Client: The site on my target features a methionine, set in a strand between an isoleucine and a phenylalanine. The protein is a peptidyl-prolyl cis-trans isomerase from an unclassified Bacteroidota.

Target sequence: MKTISKYIFILATLSILAFSTSCQKDQEAEDREIIENYISEHKLNAVEYQNSGLFYVIEKEGGSQHPTKYSQITINYKGYLTNGSVFDSNDNIMFSLDRLIVGWQLGIPLIGESGTIKLLIPSGMAYGKISKPNIPANSVLIFDIDLLLFNSI

My starting 80-residue minibinder: QIFFDYEGPGHLNGAGRFPYLVELYEFLYRLKEEDKNLTKERFKMKVEAFKNSIEKFKNYLTQEELEELYEYLEELEKMQ

Predicted structure:
């Protein structure tokens, strides 16, 4: 009886380990490969944010003061997939940055007023496994953003 | 990590339309109370940005809420 329970426990443990390694499919590695291929293909001078898998291109630094993730920002933006499909854009629109995707919260504070940045965002810093209109699950997102104004916080 | 996200899955966090309404009233408060010290050009830009945010979120608002926000927008436009 103890011998049978030991085998059942070992089988359950092996199943958990196999499931864990299958669930550990490295979406981060897939997204990084997608982003790095996009950077190479488009000859971007991109920088990785703190080894996070978020990449950015600062096209204009802007002013010396920068927003925080708690800032209200006023921006132009265009969001698209790596295949060039545009899923959203606006000019001169306000948001509270701390209510937006993590890739924006990390990336937009890298520039000041009148700055311009391209963000290449792995799916885990965007919508992850959740599909949105025109955004499949596990999508890398690219944003071109002009920071027009922000409030100081 | 799940965030409320006006460009994405805010509804999936069970918040429904309420975060959009709260956001717009926070913008209105700041425009009326904090941003009045801006130059005329910067204030006009922010008032237009407020209008654009109303338009982006309008499908999450009731007709009554939209009418109230546009009345406040008209008031802000007269402050210049």
């Amino acid at each position: 009886m103890k011998t049978i329970s030991k085998y059942i426990f070992i089988l359950a443990t092996l199943s958990i380990l196999a499931f864990s390694t299958s669930c550990q499919k490295d979406q981060e590695a897939e997204d990084r490969e997608i982003i790095e291929n996009y950077i190479s293909e488009h000859k971007l001078n991109a920088v990785e944010y703190q080894n996070s898998g978020l990449f950015y291109v600062i096209e204009k630094e802007g002013g010396s003061q920068h927003p925080t993730k708690y800032s209200q920002i006023t921006i132009n933006y265009k969001g698209y997939l790596t295949n060039g499909s545009v899923f959203d854009s606006n000019d001169n629109i306000m948001f509270s940055l701390d209510r937006l995707i993590v890739g924006w919260q990390l990336g937009i504070p890298l520039i000041g007023e009148s700055g311009t940045i391209k963000l290449l965002i792995p799916s885990g810093m965007a919508y992850g496994k959740i599909s949105k209109p025109n955004i499949p699950a596990n999508s890398v997102l690219i944003f071109d953003i002009d920071l027009l104004l922000f409030n100081s916080i | 990590q799940i965030f409320f996200d006006y460009e994405g899955p805010g509804h999936l966090n069970g918040a429904g339309r309420f975060p959009y309404l709260v956001e717009l009233y926070e913008f209105l408060y700041r425009l009326k109370e904090e941003d009045k010290n801006l130059t005329k050009e910067r204030f006009k830009m922010k008032v237009e940005a407020f209008k654009n945010s109303i338009e982006k979120f309008k499908n999450y608002l009731t007709q009554e809420e939209l009418e109230e926000l546009y009345e406040y927008l008209e008031e802000l436009e007269k402050m210049q």

Consultant: That is target Met94, and both of the binder's interface helices meet its strand. All structures and binding changes here come from computer predictions, with nothing measured at the bench. Each variant is built on the current lead and compared with it, beginning with your starting design.

Client: Does Glu23→Tyr + Arg42→Met push affinity up or down?

Consultant: Sharply down, by prediction. Binder Glu23 hydrogen-bonds to target Ser96 and pairs with Arg99, while binder Arg42 pairs with target Glu113. Neutral replacements cannot form those salt bridges, and no reliable pose emerges. Either mutation could be responsible.

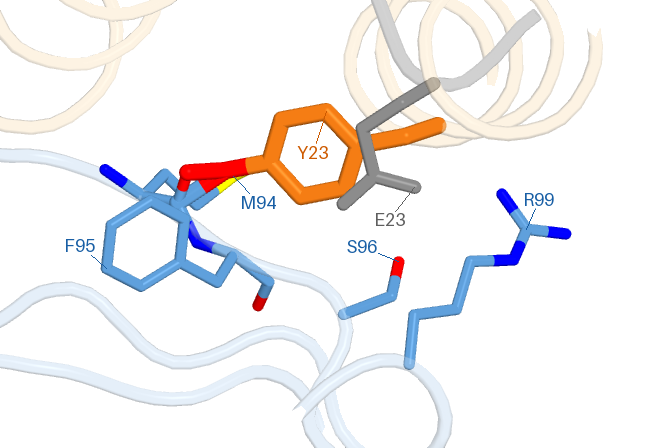
Glu23→Tyr near target Ser96 and Arg99, with the old side chain gray, the new one orange and target residues blue. Throughout, dashed lines are the polar contacts of just the one model drawn; the description keeps to bonds found in a majority of the models.

Client: What consequence does Pro9→Tyr + Asn52→His have?

Consultant: Predicted binding becomes much weaker, with no dependable pose. Binder Pro9, in a loop, has no lasting contact, but Asn52 in helix 2 hydrogen-bonds to the backbone of target Asp91 and Asn92. A ring may fit there less well than an amide, though the loop mutation could matter too.

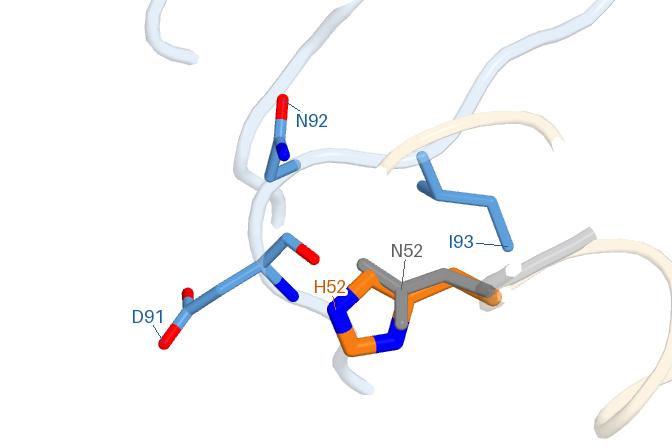
Asn52→His laid onto the earlier pose, beside target Asp91, Asn92 and Ile93.

Client: What happens when the binder carries Arg30→Ser?

Consultant: Modelled binding deteriorates. The arginine, in helix 1, rests against target Ile153. Serine hydrogen-bonds to target Gln72 instead, which apparently does not compensate.

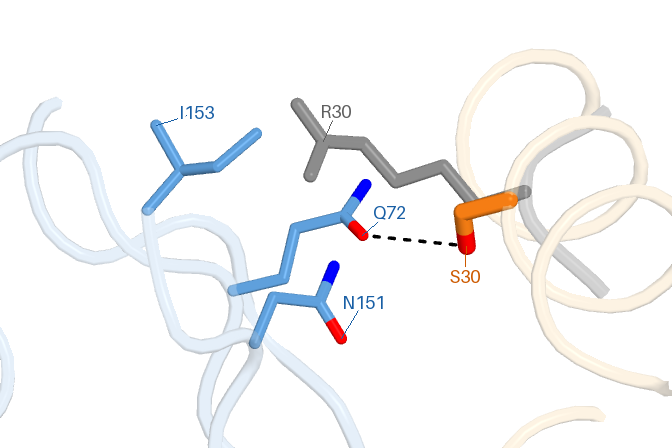
Arg30→Ser with target Gln72, Asn151 and Ile153.

Client: What's the verdict on Phe27→Val?

Consultant: Unfavourable, with weaker predicted binding. The ring spans target Gln72, Met94 and Phe95, whereas valine reaches only Met94. Binder Phe3 gains hydrophobic contacts elsewhere, but position 27 seems to need the larger surface.

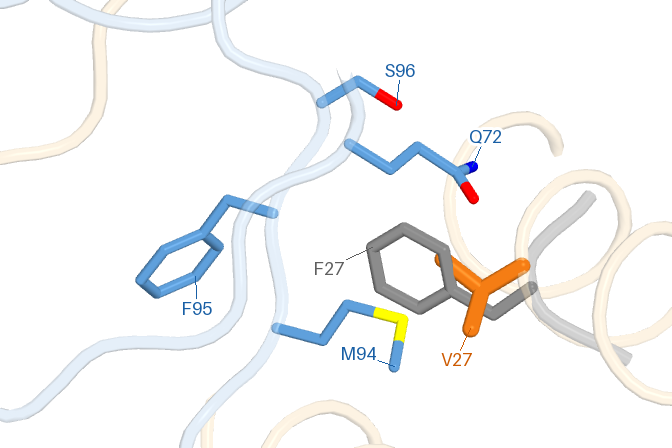
Phe27→Val against target Gln72, Met94 and Phe95.

Client: Is the Glu23→Asp + Ala49→Lys variant a stronger binder?

Consultant: No, it is expected to be far weaker, and it finds no convincing pose. Aspartate keeps the charge but has less reach toward target Arg99. Lysine puts a long, charged chain where binder Ala49 lies against target Asn92, Ile93 and Met94. Both are plausible causes.

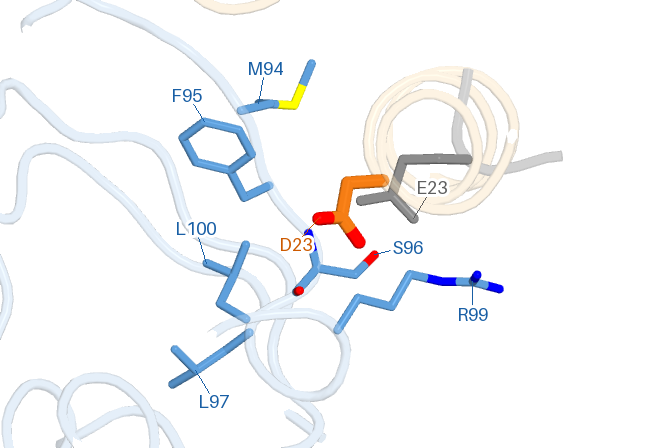
Glu23→Asp laid onto the earlier pose, near target Ser96 and Arg99.

Client: Would ordering Glu7→Phe + Met45→His give me a better binder?

Consultant: No, a much worse one by prediction, with its placement uncertain. Binder Glu7 only grazes target Lys132, while Met45 nestles against target Leu148 and Leu149. A polar histidine may suit those leucines poorly, but its effect cannot be separated from the phenylalanine's.

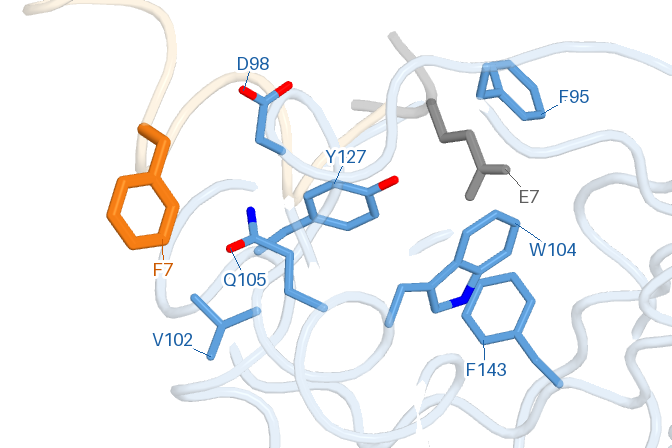
Glu7→Phe laid onto the earlier pose, with target Phe95, Trp104 and Tyr127.

Client: Which way does Asp5→Ile + Glu23→Tyr move affinity?

Consultant: Down, in the prediction. Binder residue 5 loses its backbone hydrogen bond to target Arg99 and now just brushes Arg99 and Leu100. Binder Tyr23 lies against target Phe95, Ser96 and Arg99 and still bonds to the Ser96 backbone. Tyrosine can therefore be accommodated, although the lost salt bridge may be part of the cost.

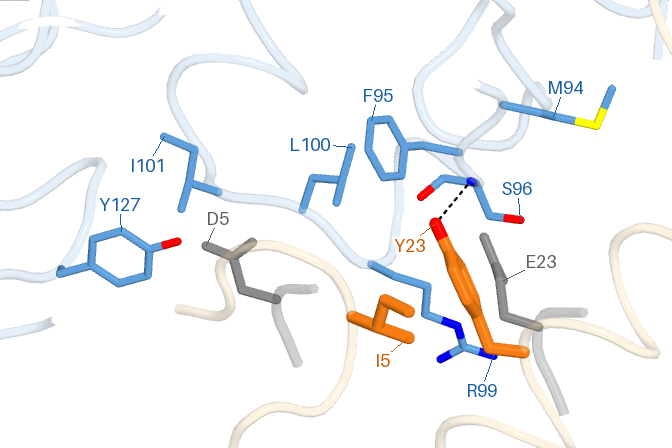
Asp5→Ile + Glu23→Tyr with target Phe95, Ser96, Arg99 and Leu100.

Client: What does Arg30→Tyr do to binding?

Consultant: Computed binding becomes weaker. Like serine, tyrosine trades target Ile153 for Gln72. Helix 2 also loosens: binder Met45, Ala49 and Lys56 each lose a contact with the target's Met94 strand.

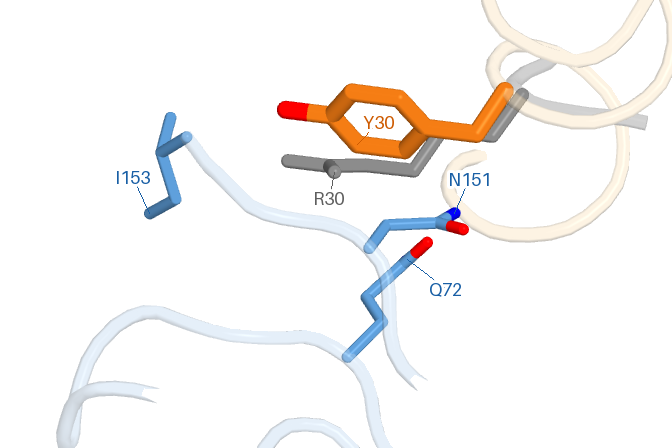
Arg30→Tyr with target Gln72, Asn151 and Ile153.

Client: What happens with Ser53→Asp?

Consultant: Binding is predicted to deteriorate severely, leaving no trustworthy pose. The serine hydroxyl, in helix 2, hydrogen-bonds to the backbone of target Met94. A carboxylate cannot donate a hydrogen bond and is probably costly to bury there.

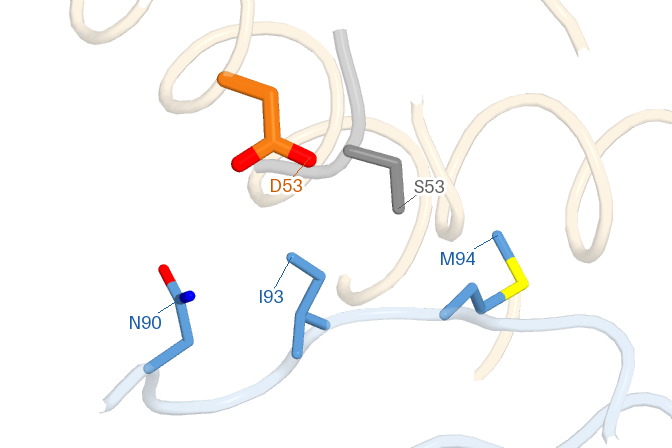
Ser53→Asp laid onto the earlier pose, beside target Ile93 and Met94.

Client: And the verdict on Ser53→Glu?

Consultant: Strongly unfavourable in the prediction, again without a credible pose. Extra length does not rescue an acid, which suggests that this spot against the target backbone needs something small and neutral.

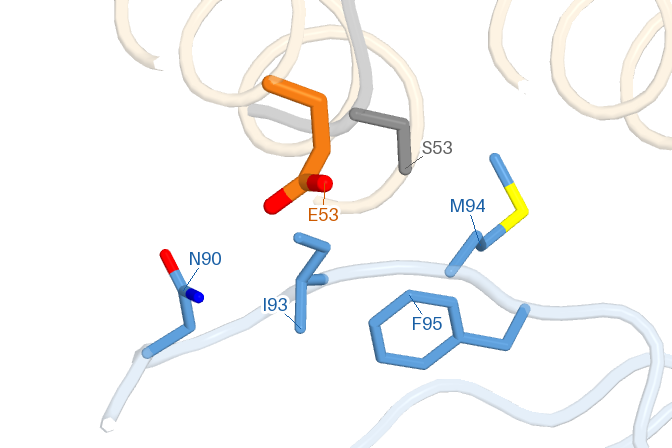
Ser53→Glu laid onto the earlier pose, beside target Ile93, Met94 and Phe95.

Client: Is the Ala49→Leu variant stronger?

Consultant: No, it is modelled as weaker. Leucine gives up alanine's packing along the strand, touching target Leu149 and making a backbone hydrogen bond to Asn92. The binder shifts, and its Glu23 leaves target Arg99 for Gln72 and Phe95. I infer that there is too little room for leucine.

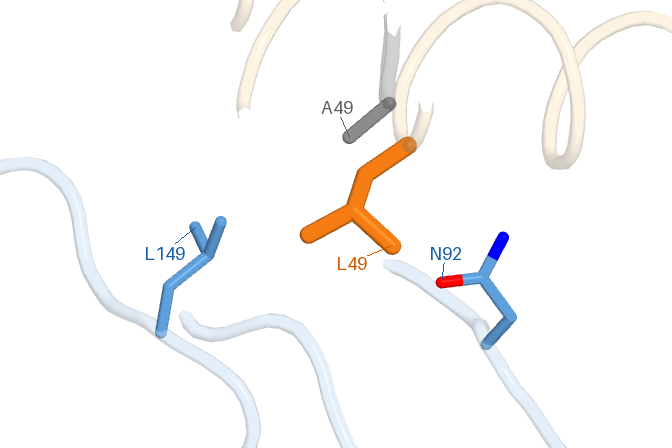
Ala49→Leu near target Asn92 and Leu149, with the old binder laid onto the new pose.

Client: Would His11→Pro be a better one to order?

Consultant: Yes, it is predicted to bind better and becomes the current lead. Neither residue at this loop position holds a steady contact. The pose shifts and binder Lys56 stops packing against target Phe95, so the contacts do not explain the gain. Proline may stiffen the loop.

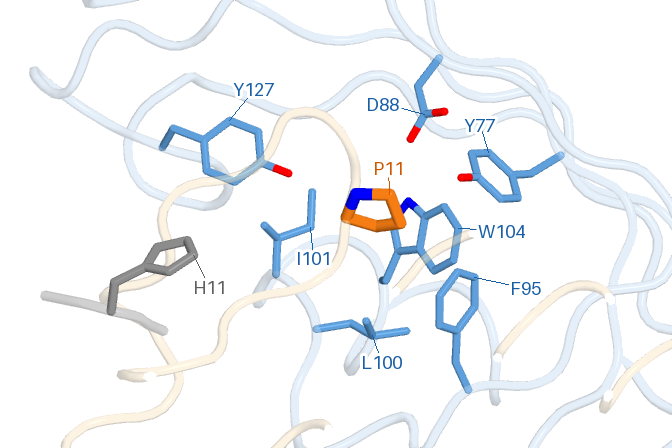
His11→Pro with target Leu100, Ile101 and Trp104, the old binder laid onto the new pose.

Client: Does Asn13→Arg + Ala49→Gly raise or lower affinity?

Consultant: It lowers predicted affinity. Binder Arg13 makes new contacts with target Asp98, Arg99 and Leu100, and Gly49 swaps alanine's packing for a backbone-to-backbone hydrogen bond with Met94. Binder Lys56 regains target Phe95, while Lys46 loses Met94. These contacts give no clear reason for the decline.

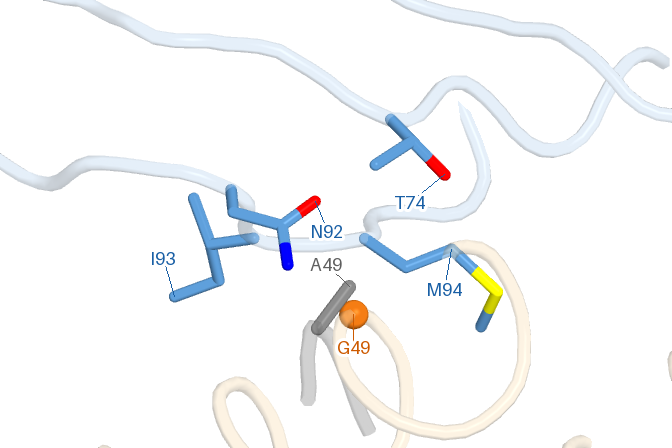
Ala49→Gly beside target Asn92, Ile93 and Met94.

Client: What is the consequence of Arg30→Glu + Ala49→Gly?

Consultant: Predicted binding becomes stronger, and both mutations join Pro11 in the current lead. Binder Glu30 loses target Ile153 and has no regular partner, while Gly49 again bonds to the Met94 backbone. The pose adjusts: binder Tyr20 engages target Ser96 and Arg99, and Phe27 trades Phe95 for Asn151. This variant alone cannot divide the credit.

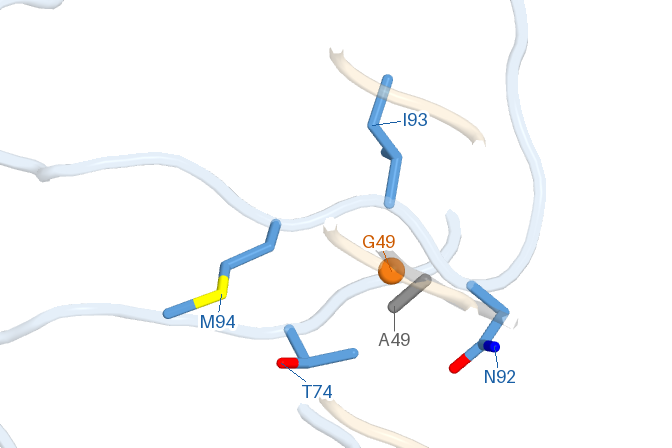
Ala49→Gly with target Thr74, Asn92 and Met94.

Client: What happens when the binder carries Lys56→Tyr?

Consultant: Modelled binding stays about level, so the current lead keeps lysine. That side chain, in helix 2, forms a salt bridge with target Asp88, hydrogen-bonds to Tyr77 and lies across Ile93 and Phe95. Tyrosine preserves the packing, adds Asn90 and hydrogen-bonds to Asp88, apparently an even trade.

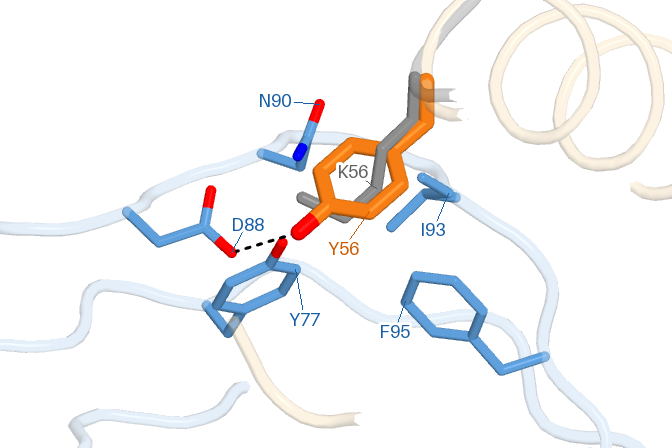
Lys56→Tyr among target Tyr77, Asp88, Ile93 and Phe95.

Client: What's the verdict on Gly49→Ala?

Consultant: Very unfavourable, with far weaker predicted binding. The methyl group lies against target Asn92, Ile93 and Met94 again, but the backbone hydrogen bond disappears. The pose shifts, restoring some older contacts while binder Tyr20 loses target Ser96 and Arg99. This isolates glycine's value in this background, probably because it lets helix 2 approach the strand closely.

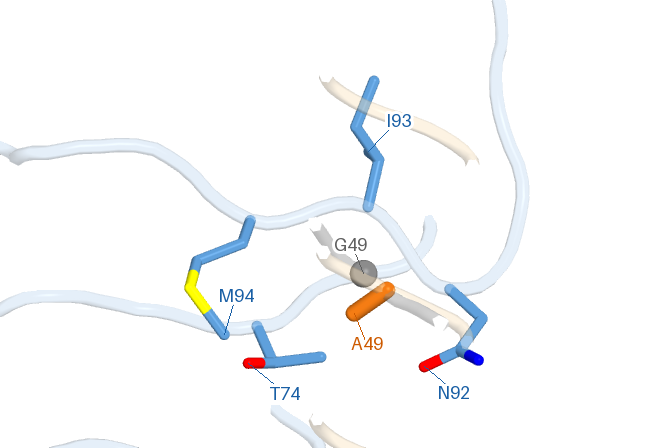
Gly49→Ala against target Asn92, Ile93 and Met94.

Client: Which design comes out best overall?

Consultant: The one with His11→Pro + Arg30→Glu + Ala49→Gly. It has a confidently modelled interface and is predicted to bind far better than the start.

Its sequence: QIFFDYEGPGPLNGAGRFPYLVELYEFLYELKEEDKNLTKERFKMKVEGFKNSIEKFKNYLTQEELEELYEYLEELEKMQ

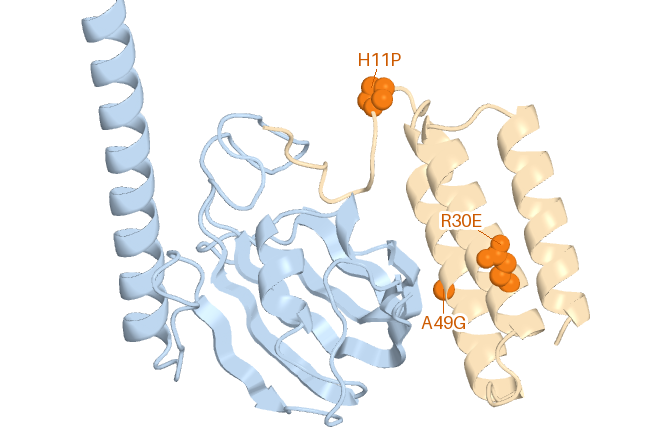
The whole final complex, target pale blue and binder pale orange, with side chains that differ from the start as orange spheres.

Client: So what does this target want from a binder?

Consultant: The predictions favor a close fit to the backbone of the target's Met94 strand, through binder Gly49, a small hydroxyl at 53 and probably an amide at 52. Around that, they favor hydrophobic cover: binder Phe27, with Leu24 and Leu28, over Met94, and Phe57 on Phe95. Position 56 accepts lysine or tyrosine, both combining packing with a polar tip for target Asp88.

The best design also sets binder Tyr20 and Glu23 against target Arg99, Arg42 against Glu113, and Met45 against Leu148 and Leu149, though no variant tests these singly. It keeps Pro11, whose benefit is unexplained, and Glu30, which is favored only together with Gly49.

The predictions argue against acids at binder position 53, bulk at 49, shrinking Phe27 to valine, and serine or tyrosine in place of Arg30.